The target is an avidin family protein from Bradyrhizobium.

Target sequence: MAWIGSWRNQFGSILRITDDANGRIEGSFETALEDSGFYGQTVQVTGFHRGNCIGFVAVGSSATGDRVVSYTGLLRHGKMETAWFVVADQALSAASEGEPARLKPLNWWRAVTTNVDTFERI

Starting nanobody, numbered sequentially along its chain: QVQLVESGGALVQPGGSLRLSCAASGFTFSEADMSWYRQAPGKEREWVAAIRGGGGRTSYEDSVKGRFTISRDDARNTVYLQMNSLKPEDTAVYYCAREDHRDWSTKTYWGQGTQVTVSS

In silico complex, binder last:
């Protein structure tokens, strides 16, 4: 089972792949970052693989807004090297005295964020 | 601990210029996205400008484009906001912020703020 198992990124967050049959990916992601709005959530992932290439997406909703994230990755030297893109339509504003935080629209530059994660099998 | 300390706020005349600085510590600064926000009395804190880690790409709120420039000095762990052609509407407390997008979450860390007043 080339992809099935638990994978840990550079922050300690866990990607669990539970099904890789027929070129598909099913699993879940849990952030280890205690100050994340998603801490304590198990976020479902779904996607595909072909050879050493993998791609999967997740969606999330929390008090910090809704988002979709996509990962594209490559298995090399026992590591899953990934690039990801997240899109978020809104984000929580800063609270001020007498005014609670509110979800506010993001301009396009802030709505789209990208970075890289490296996952290692554990 | 993330620490952000703003400085450079002052009273300036309309049309004047001012440069704000924000000294950062407690995280890998060169990789972090940094922003400036401002809050006028009785108003919500609003995003003004941002600069990405890694490549230094910048973005600005429409009302400050062409007048404000965000920049960073990764060797000094410092982000700057150069403010030119200041208007009374720019009067606010200006806050430096770190935007933490790790694991595609959003967490904003705030400094204490520095007061900018544009008045004759």
């Amino acid at each position: 089972m080339a992809w099935i198992g638990s994978w840990r990124n550079q922050f300690g967050s866990i990607l669990r792949i539970t099904d890789d049959a027929n070129g598909r990916i099913e699993g879940s992601f849990e952030t280890a970052l205690e100050d994340s709005g998603f801490y304590g959530q198990t976020v479902q992932v779904t996607g595909f693989h072909r050879g050493n290439c993998i791609g999967f997406v997740a969606v999330g909703s929390s008090a910090t807004g809704d988002r979709v994230v996509s990962y594209t990755g490559l298995l090399r030297h026992g590591k899953m090297e990934t690039a990801w893109f997240v899109v978020a339509d809104q984000a929580l504003s800063a609270a001020s005295e007498g005014e609670p935080a509110r979800l506010k629209p993001l301009n396009w530059w802030r709505a789209v964020t990208t970075n890289v994660d490296t996952f290692e099998r554990i | 601990q993330v620490q952000l300390v703003e400085s450079g706020g002052a009273l300036v005349q309309p049309g004047g210029s001012l440069r704000l600085s924000c000294a950062a510590s407690g995280f890998t600064f060169s990789e972090a996205d940094m922003s400036w926000y401002r809050q006028a009395p009785g108003k919500e804190r609003e995003w003004v400008a941002a600069i990405r880690g890694g490549g230094g790409r910048t973005s600005y709120e429409d009302s400050v484009k062409g007048r404000f420039t965000i920049s960073r000095d990764d060797a000094r762990n410092t982000v700057y906001l150069q403010m030119n052609s200041l208007k009374p509407e720019d009067t606010a407390v200006y806050y430096c912020a770190r935007e933490d997008h790790r694991d595609w979450s959003t967490k904003t860390y705030w400094g204490q703020g520095t007061q900018v007043t544009v008045s004759s």

Every structure and binding effect described here is computed rather than measured.

## Mutant 1: R102L

Judged against the starting design, R102L confers essentially no change in predicted binding. In the binder's CDR3 loop, leucine rests against target F11 and L33 just as arginine does, suggesting that a hydrocarbon stretch is enough for this contact. The substitution is not kept.

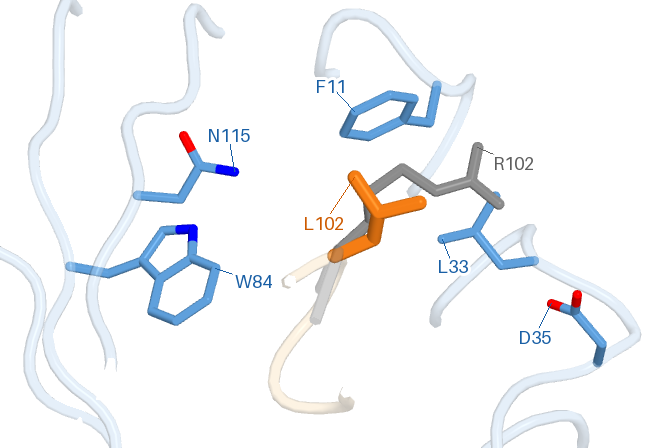
R102L near target F11, L33 and D35, with the old side chain in gray, the new one in orange and target residues in blue. In every panel, a dashed line is a polar contact in that particular model; a bond that most other predictions lack is treated as absent in the text.

## Mutant 2: R52L+T58R

As far as predicted binding goes, R52L+T58R is highly detrimental. In CDR2, R52 lies against target W109 and hydrogen-bonds to the backbone of W109 and V112, while T58 makes no lasting contact. The mutant cannot be placed reliably on the target. Leucine's inability to replace those bonds is a plausible cause, but the two effects cannot be separated. Both substitutions are dropped.

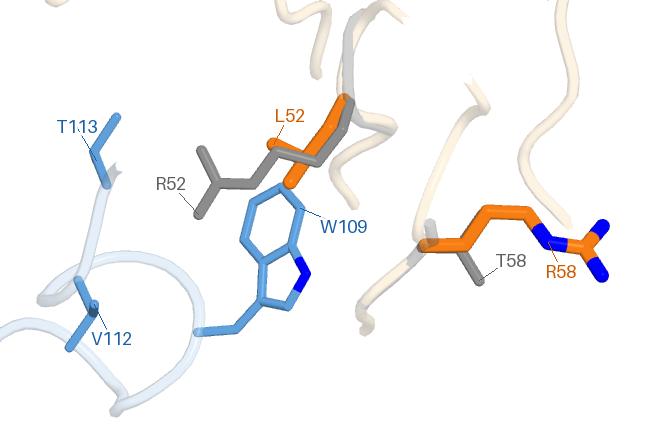
R52L+T58R laid onto the earlier design's pose, with target W109, V112 and T113.

## Mutant 3: R57S

Computationally, the binder carrying R57S binds more favorably than the starting design. This CDR2 arginine only grazes target W109, whereas serine hydrogen-bonds to it. The short side chain probably holds a polar group at a distance that suits the bond. This mutant becomes the best design so far.

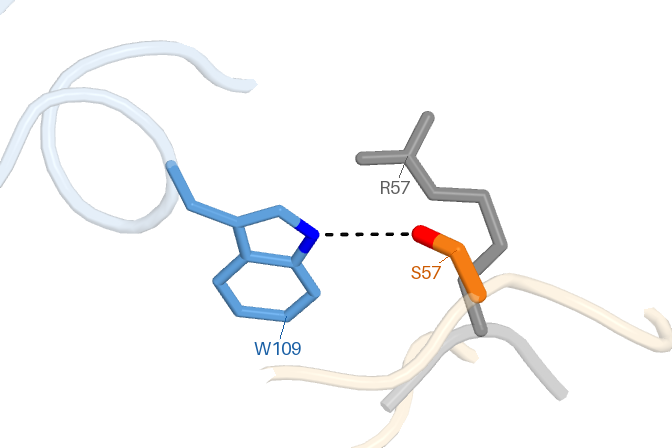
R57S beside target W109.

## Mutant 4: R52E+S59G

Carrying R52E+S59G, the binder is predicted to bind worse than the best design so far. Glutamate still meets target W109 but cannot donate arginine's hydrogen bonds to the target backbone. Glycine, also in CDR2, gives up most of serine's contact with W109. Either loss could contribute, and neither substitution is kept.

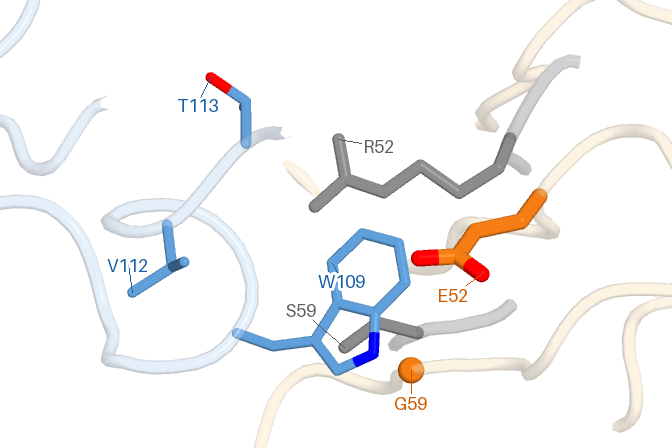
R52E+S59G with target W109, V112 and T113.

## Mutant 5: S59W

S59W is expected to make the binder bind the target far worse. Serine fits against target W109, but with tryptophan in its place no dependable binding arrangement emerges. The large ring probably lacks room, so serine stays.

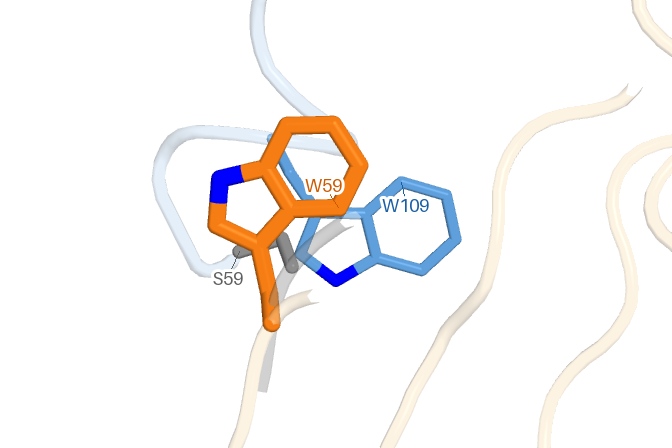
S59W beside target W109.

## Mutant 6: S105I

Judged against the best design so far, S105I confers diminished predicted binding. This CDR3 serine hydrogen-bonds to target S36 and touches F38. Isoleucine contacts target F38 and R67 but forfeits the bond, suggesting that nonpolar bulk is a poor exchange in this partly polar spot. It is not kept.

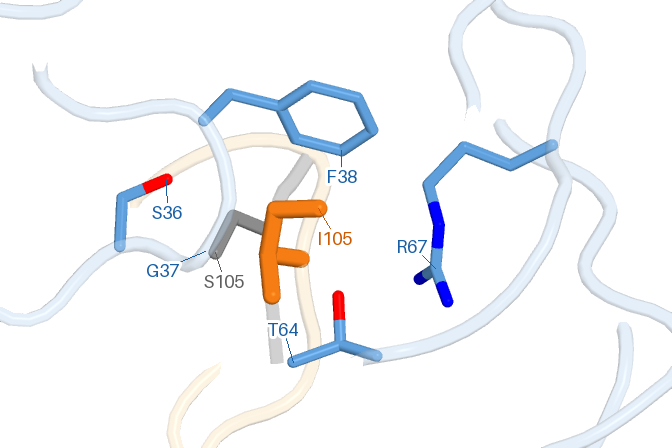
S105I among target S36, F38 and R67.

## Mutant 7: R102K

For modelled binding, R102K is beneficial. Lysine keeps arginine's contacts with target F11 and L33, so these do not explain the gain. Nearby, binder H101 gains contact with target W84, and binder D100 no longer sits close to the like-charged target D35. A subtle loop adjustment may be responsible, although the neutral R102L also relieves that repulsion. R102K is carried forward with R57S.

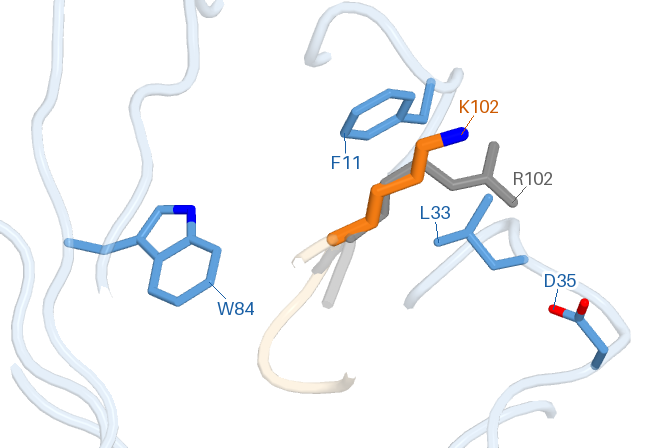
R102K with target F11, L33, D35 and W84.

## Mutant 8: R52Y

Computationally, the binder carrying R52Y compares very unfavorably with the best design so far. Tyrosine still leans on target W109, but the hydrogen bonds to the backbone of W109 and V112 disappear, as does the bond from binder S57 to W109. Packing alone apparently cannot replace arginine's long-reaching donors, and R52 stays.

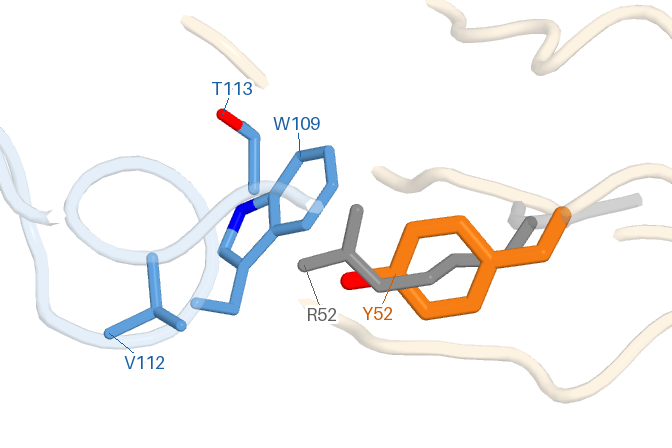
R52Y with target W109, V112 and T113.

## Mutant 9: D103N+W104L

Carrying D103N+W104L, the binder is predicted to bind far worse than the best design so far. In CDR3, D103 hydrogen-bonds to target N9, S13 and T31. Binder W104 nestles among target F29, V43, A58, V69 and Y71, bonding to Y71 and, through its backbone, to R67.

The mutant has no trustworthy position on the target. Asparagine changes the charge and hydrogen-bonding pattern, and leucine offers less nonpolar surface, so either could be responsible. Both are discarded.

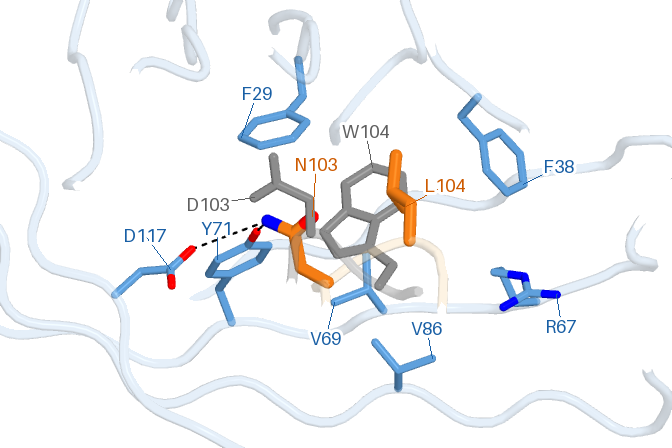
D103N+W104L among target F29, R67, V69, Y71 and D117.

## Mutant 10: R52V+W104L

R52V+W104L makes predicted binding far worse. Valine cannot supply arginine's bonds to the target backbone, and leucine probably underfills the hydrophobic pocket around target F29, V69 and Y71. With both loops altered and no reliable model of the complex, the loss cannot be apportioned. Neither substitution is kept.

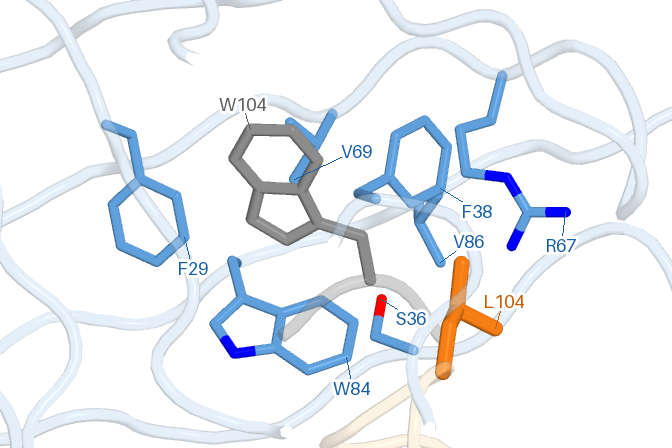
W104L, with the mutant laid onto the earlier design's pose, near target F29, V69 and W84.

## Mutant 11: D103P

Judged against the best design so far, D103P confers weaker computed binding. Proline loses aspartate's hydrogen bonds to target N9, S13 and T31. The binder shifts, bringing proline against target V69 and W84 and its backbone into a bond with R67. These contacts apparently do not repay the lost polar network, so aspartate stays.

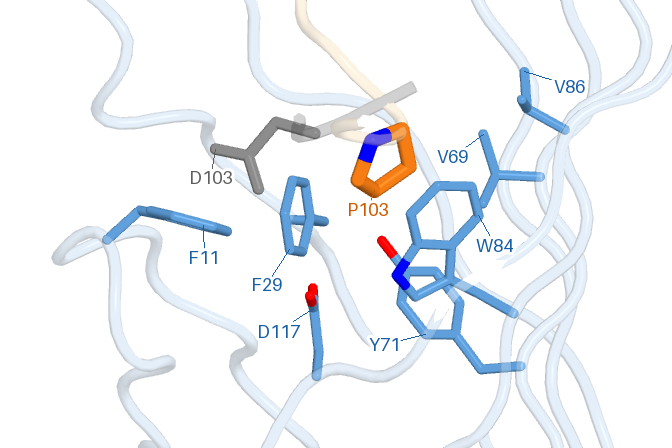
D103P with target F29, V69, Y71 and W84.

## Mutant 12: A50M

As far as predicted binding goes, A50M is severely detrimental. This CDR2 alanine sits against target W109, whereas methionine finds no stable contact. Binder R52 and S57 also lose their hydrogen bonds to W109, which suggests that the longer side chain disrupts the fit of its neighbors. Alanine is retained.

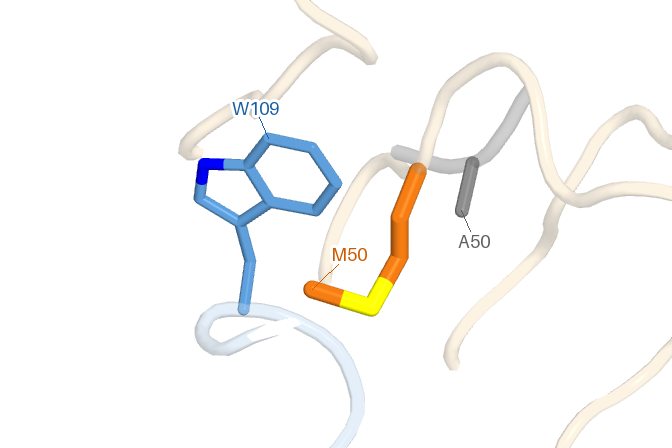
A50M beside target W109.

## Mutant 13: R52N

Computationally, the binder carrying R52N binds much less favorably than the best design so far. Asparagine scarcely reaches target W109 and makes none of arginine's bonds to the target backbone. The binder shifts, and its S57 loses the bond to W109. Asparagine can donate hydrogen bonds but is probably too short to do so here, and it is not kept.

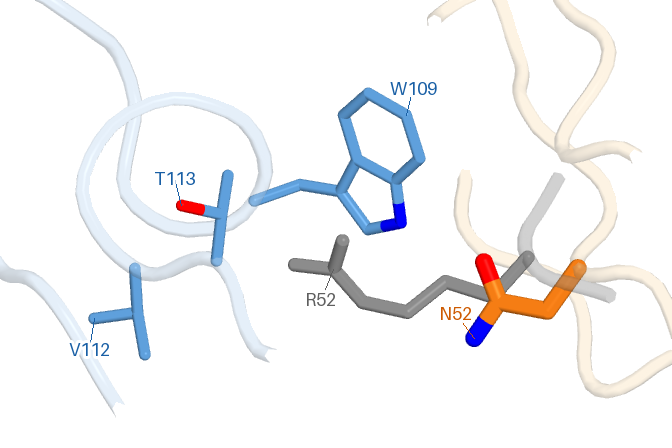
R52N with target W109, V112 and T113.

## Mutant 14: S59L+D103V

Carrying S59L+D103V, the binder is expected to bind far worse than the best design so far. Leucine preserves serine's contact with target W109. Valine loses aspartate's polar network and, as the binder shifts, settles against target V69, Y71, W84 and V86, partly where binder W104 sat. The resemblance to D103P points to position 103, but leucine may add to the loss. Both are dropped.

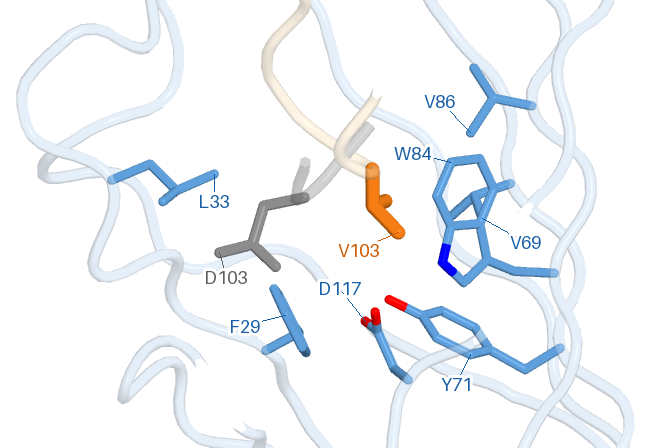
D103V among target V69, Y71, W84 and V86.

## Mutant 15: S59N

S59N makes no appreciable difference to predicted binding. Asparagine lies against target W109 as serine does, so the position seems to tolerate a slightly larger polar residue. With no clear gain, serine stays.

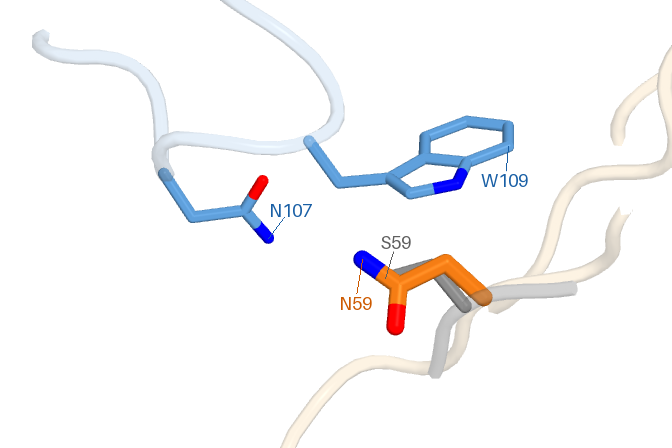
S59N near target N107 and W109.

## Mutant 16: T58L+S105D

Judged against the best design so far, T58L+S105D confers improved predicted binding. Binder position 58 only brushes target W109 before and after. In this background, binder S105 merely skims target S36, F38 and R67, whereas aspartate forms a salt bridge with R67 and hydrogen-bonds to T64 and the backbone of G37.

A carboxylate suits this combination of positive charge and donors, but no mutant isolates its contribution from that of leucine. Both substitutions are carried forward.

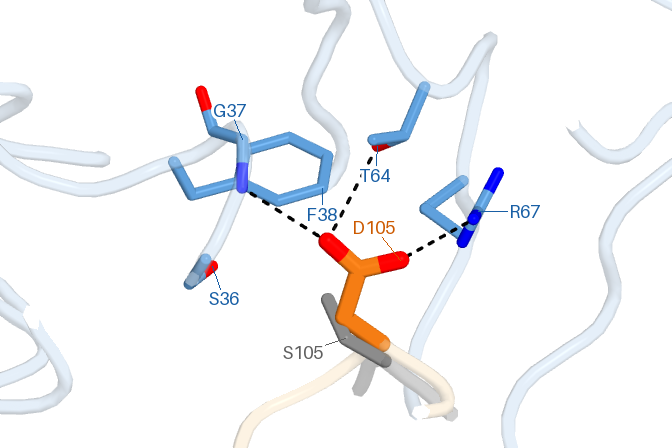
S105D with target G37, T64 and R67.

## Mutant 17: S59Y

For modelled binding, S59Y is highly detrimental. Tyrosine keeps serine's contact with target W109, but binder S57 loses its hydrogen bond to that residue, and binder framework residue Y37 loses its bond to target R110. As with S59W, an aromatic ring seems too bulky here, and it is not kept.

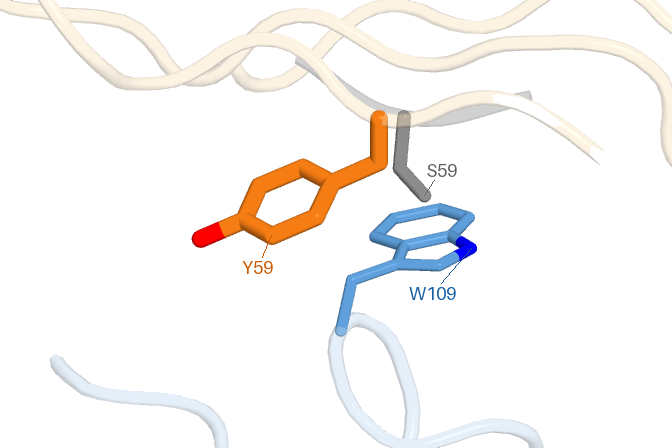
S59Y beside target W109.

## What the target wants from a binder

The best design overall carries R57S+T58L+R102K+S105D. It is predicted to bind far better than the starting design, and its interface is modelled with confidence.

Final sequence: QVQLVESGGALVQPGGSLRLSCAASGFTFSEADMSWYRQAPGKEREWVAAIRGGGGSLSYEDSVKGRFTISRDDARNTVYLQMNSLKPEDTAVYYCAREDHKDWDTKTYWGQGTQVTVSS

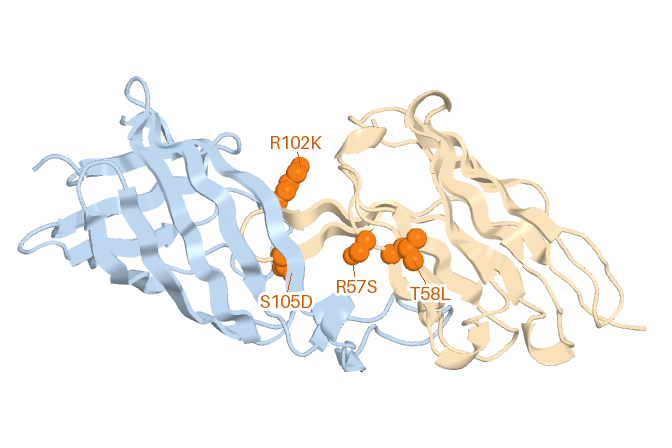
The whole final complex, with the target in pale blue, the binder in pale orange and side chains that differ from the start as orange spheres.

The predictions favor a binder that holds two patches of the target. At the first, CDR3 presents D103 to target N9, S13 and T31, and sets the large aromatic W104 in the adjoining hydrophobic pocket. The case for W104 rests on its contacts and on double mutants. Lysine is the best residue tried at binder position 102, and aspartate at 105, facing target R67, is favored in combination with T58L.

At the second patch, CDR2 surrounds target W109. The predictions favor arginine at 52 to reach the target backbone, with compact residues around it: alanine at 50, serine at 57, and serine or asparagine at 59. Framework contacts, including binder Y37 and W47 with target R110 and binder E44 with target R102 and K104, flank these patches, although no mutant tests them.

The changes to avoid, according to the predictions, are replacing binder R52, adding bulk at 50 or an aromatic ring at 59, and exchanging the polar side chains at 103 or 105 for nonpolar ones.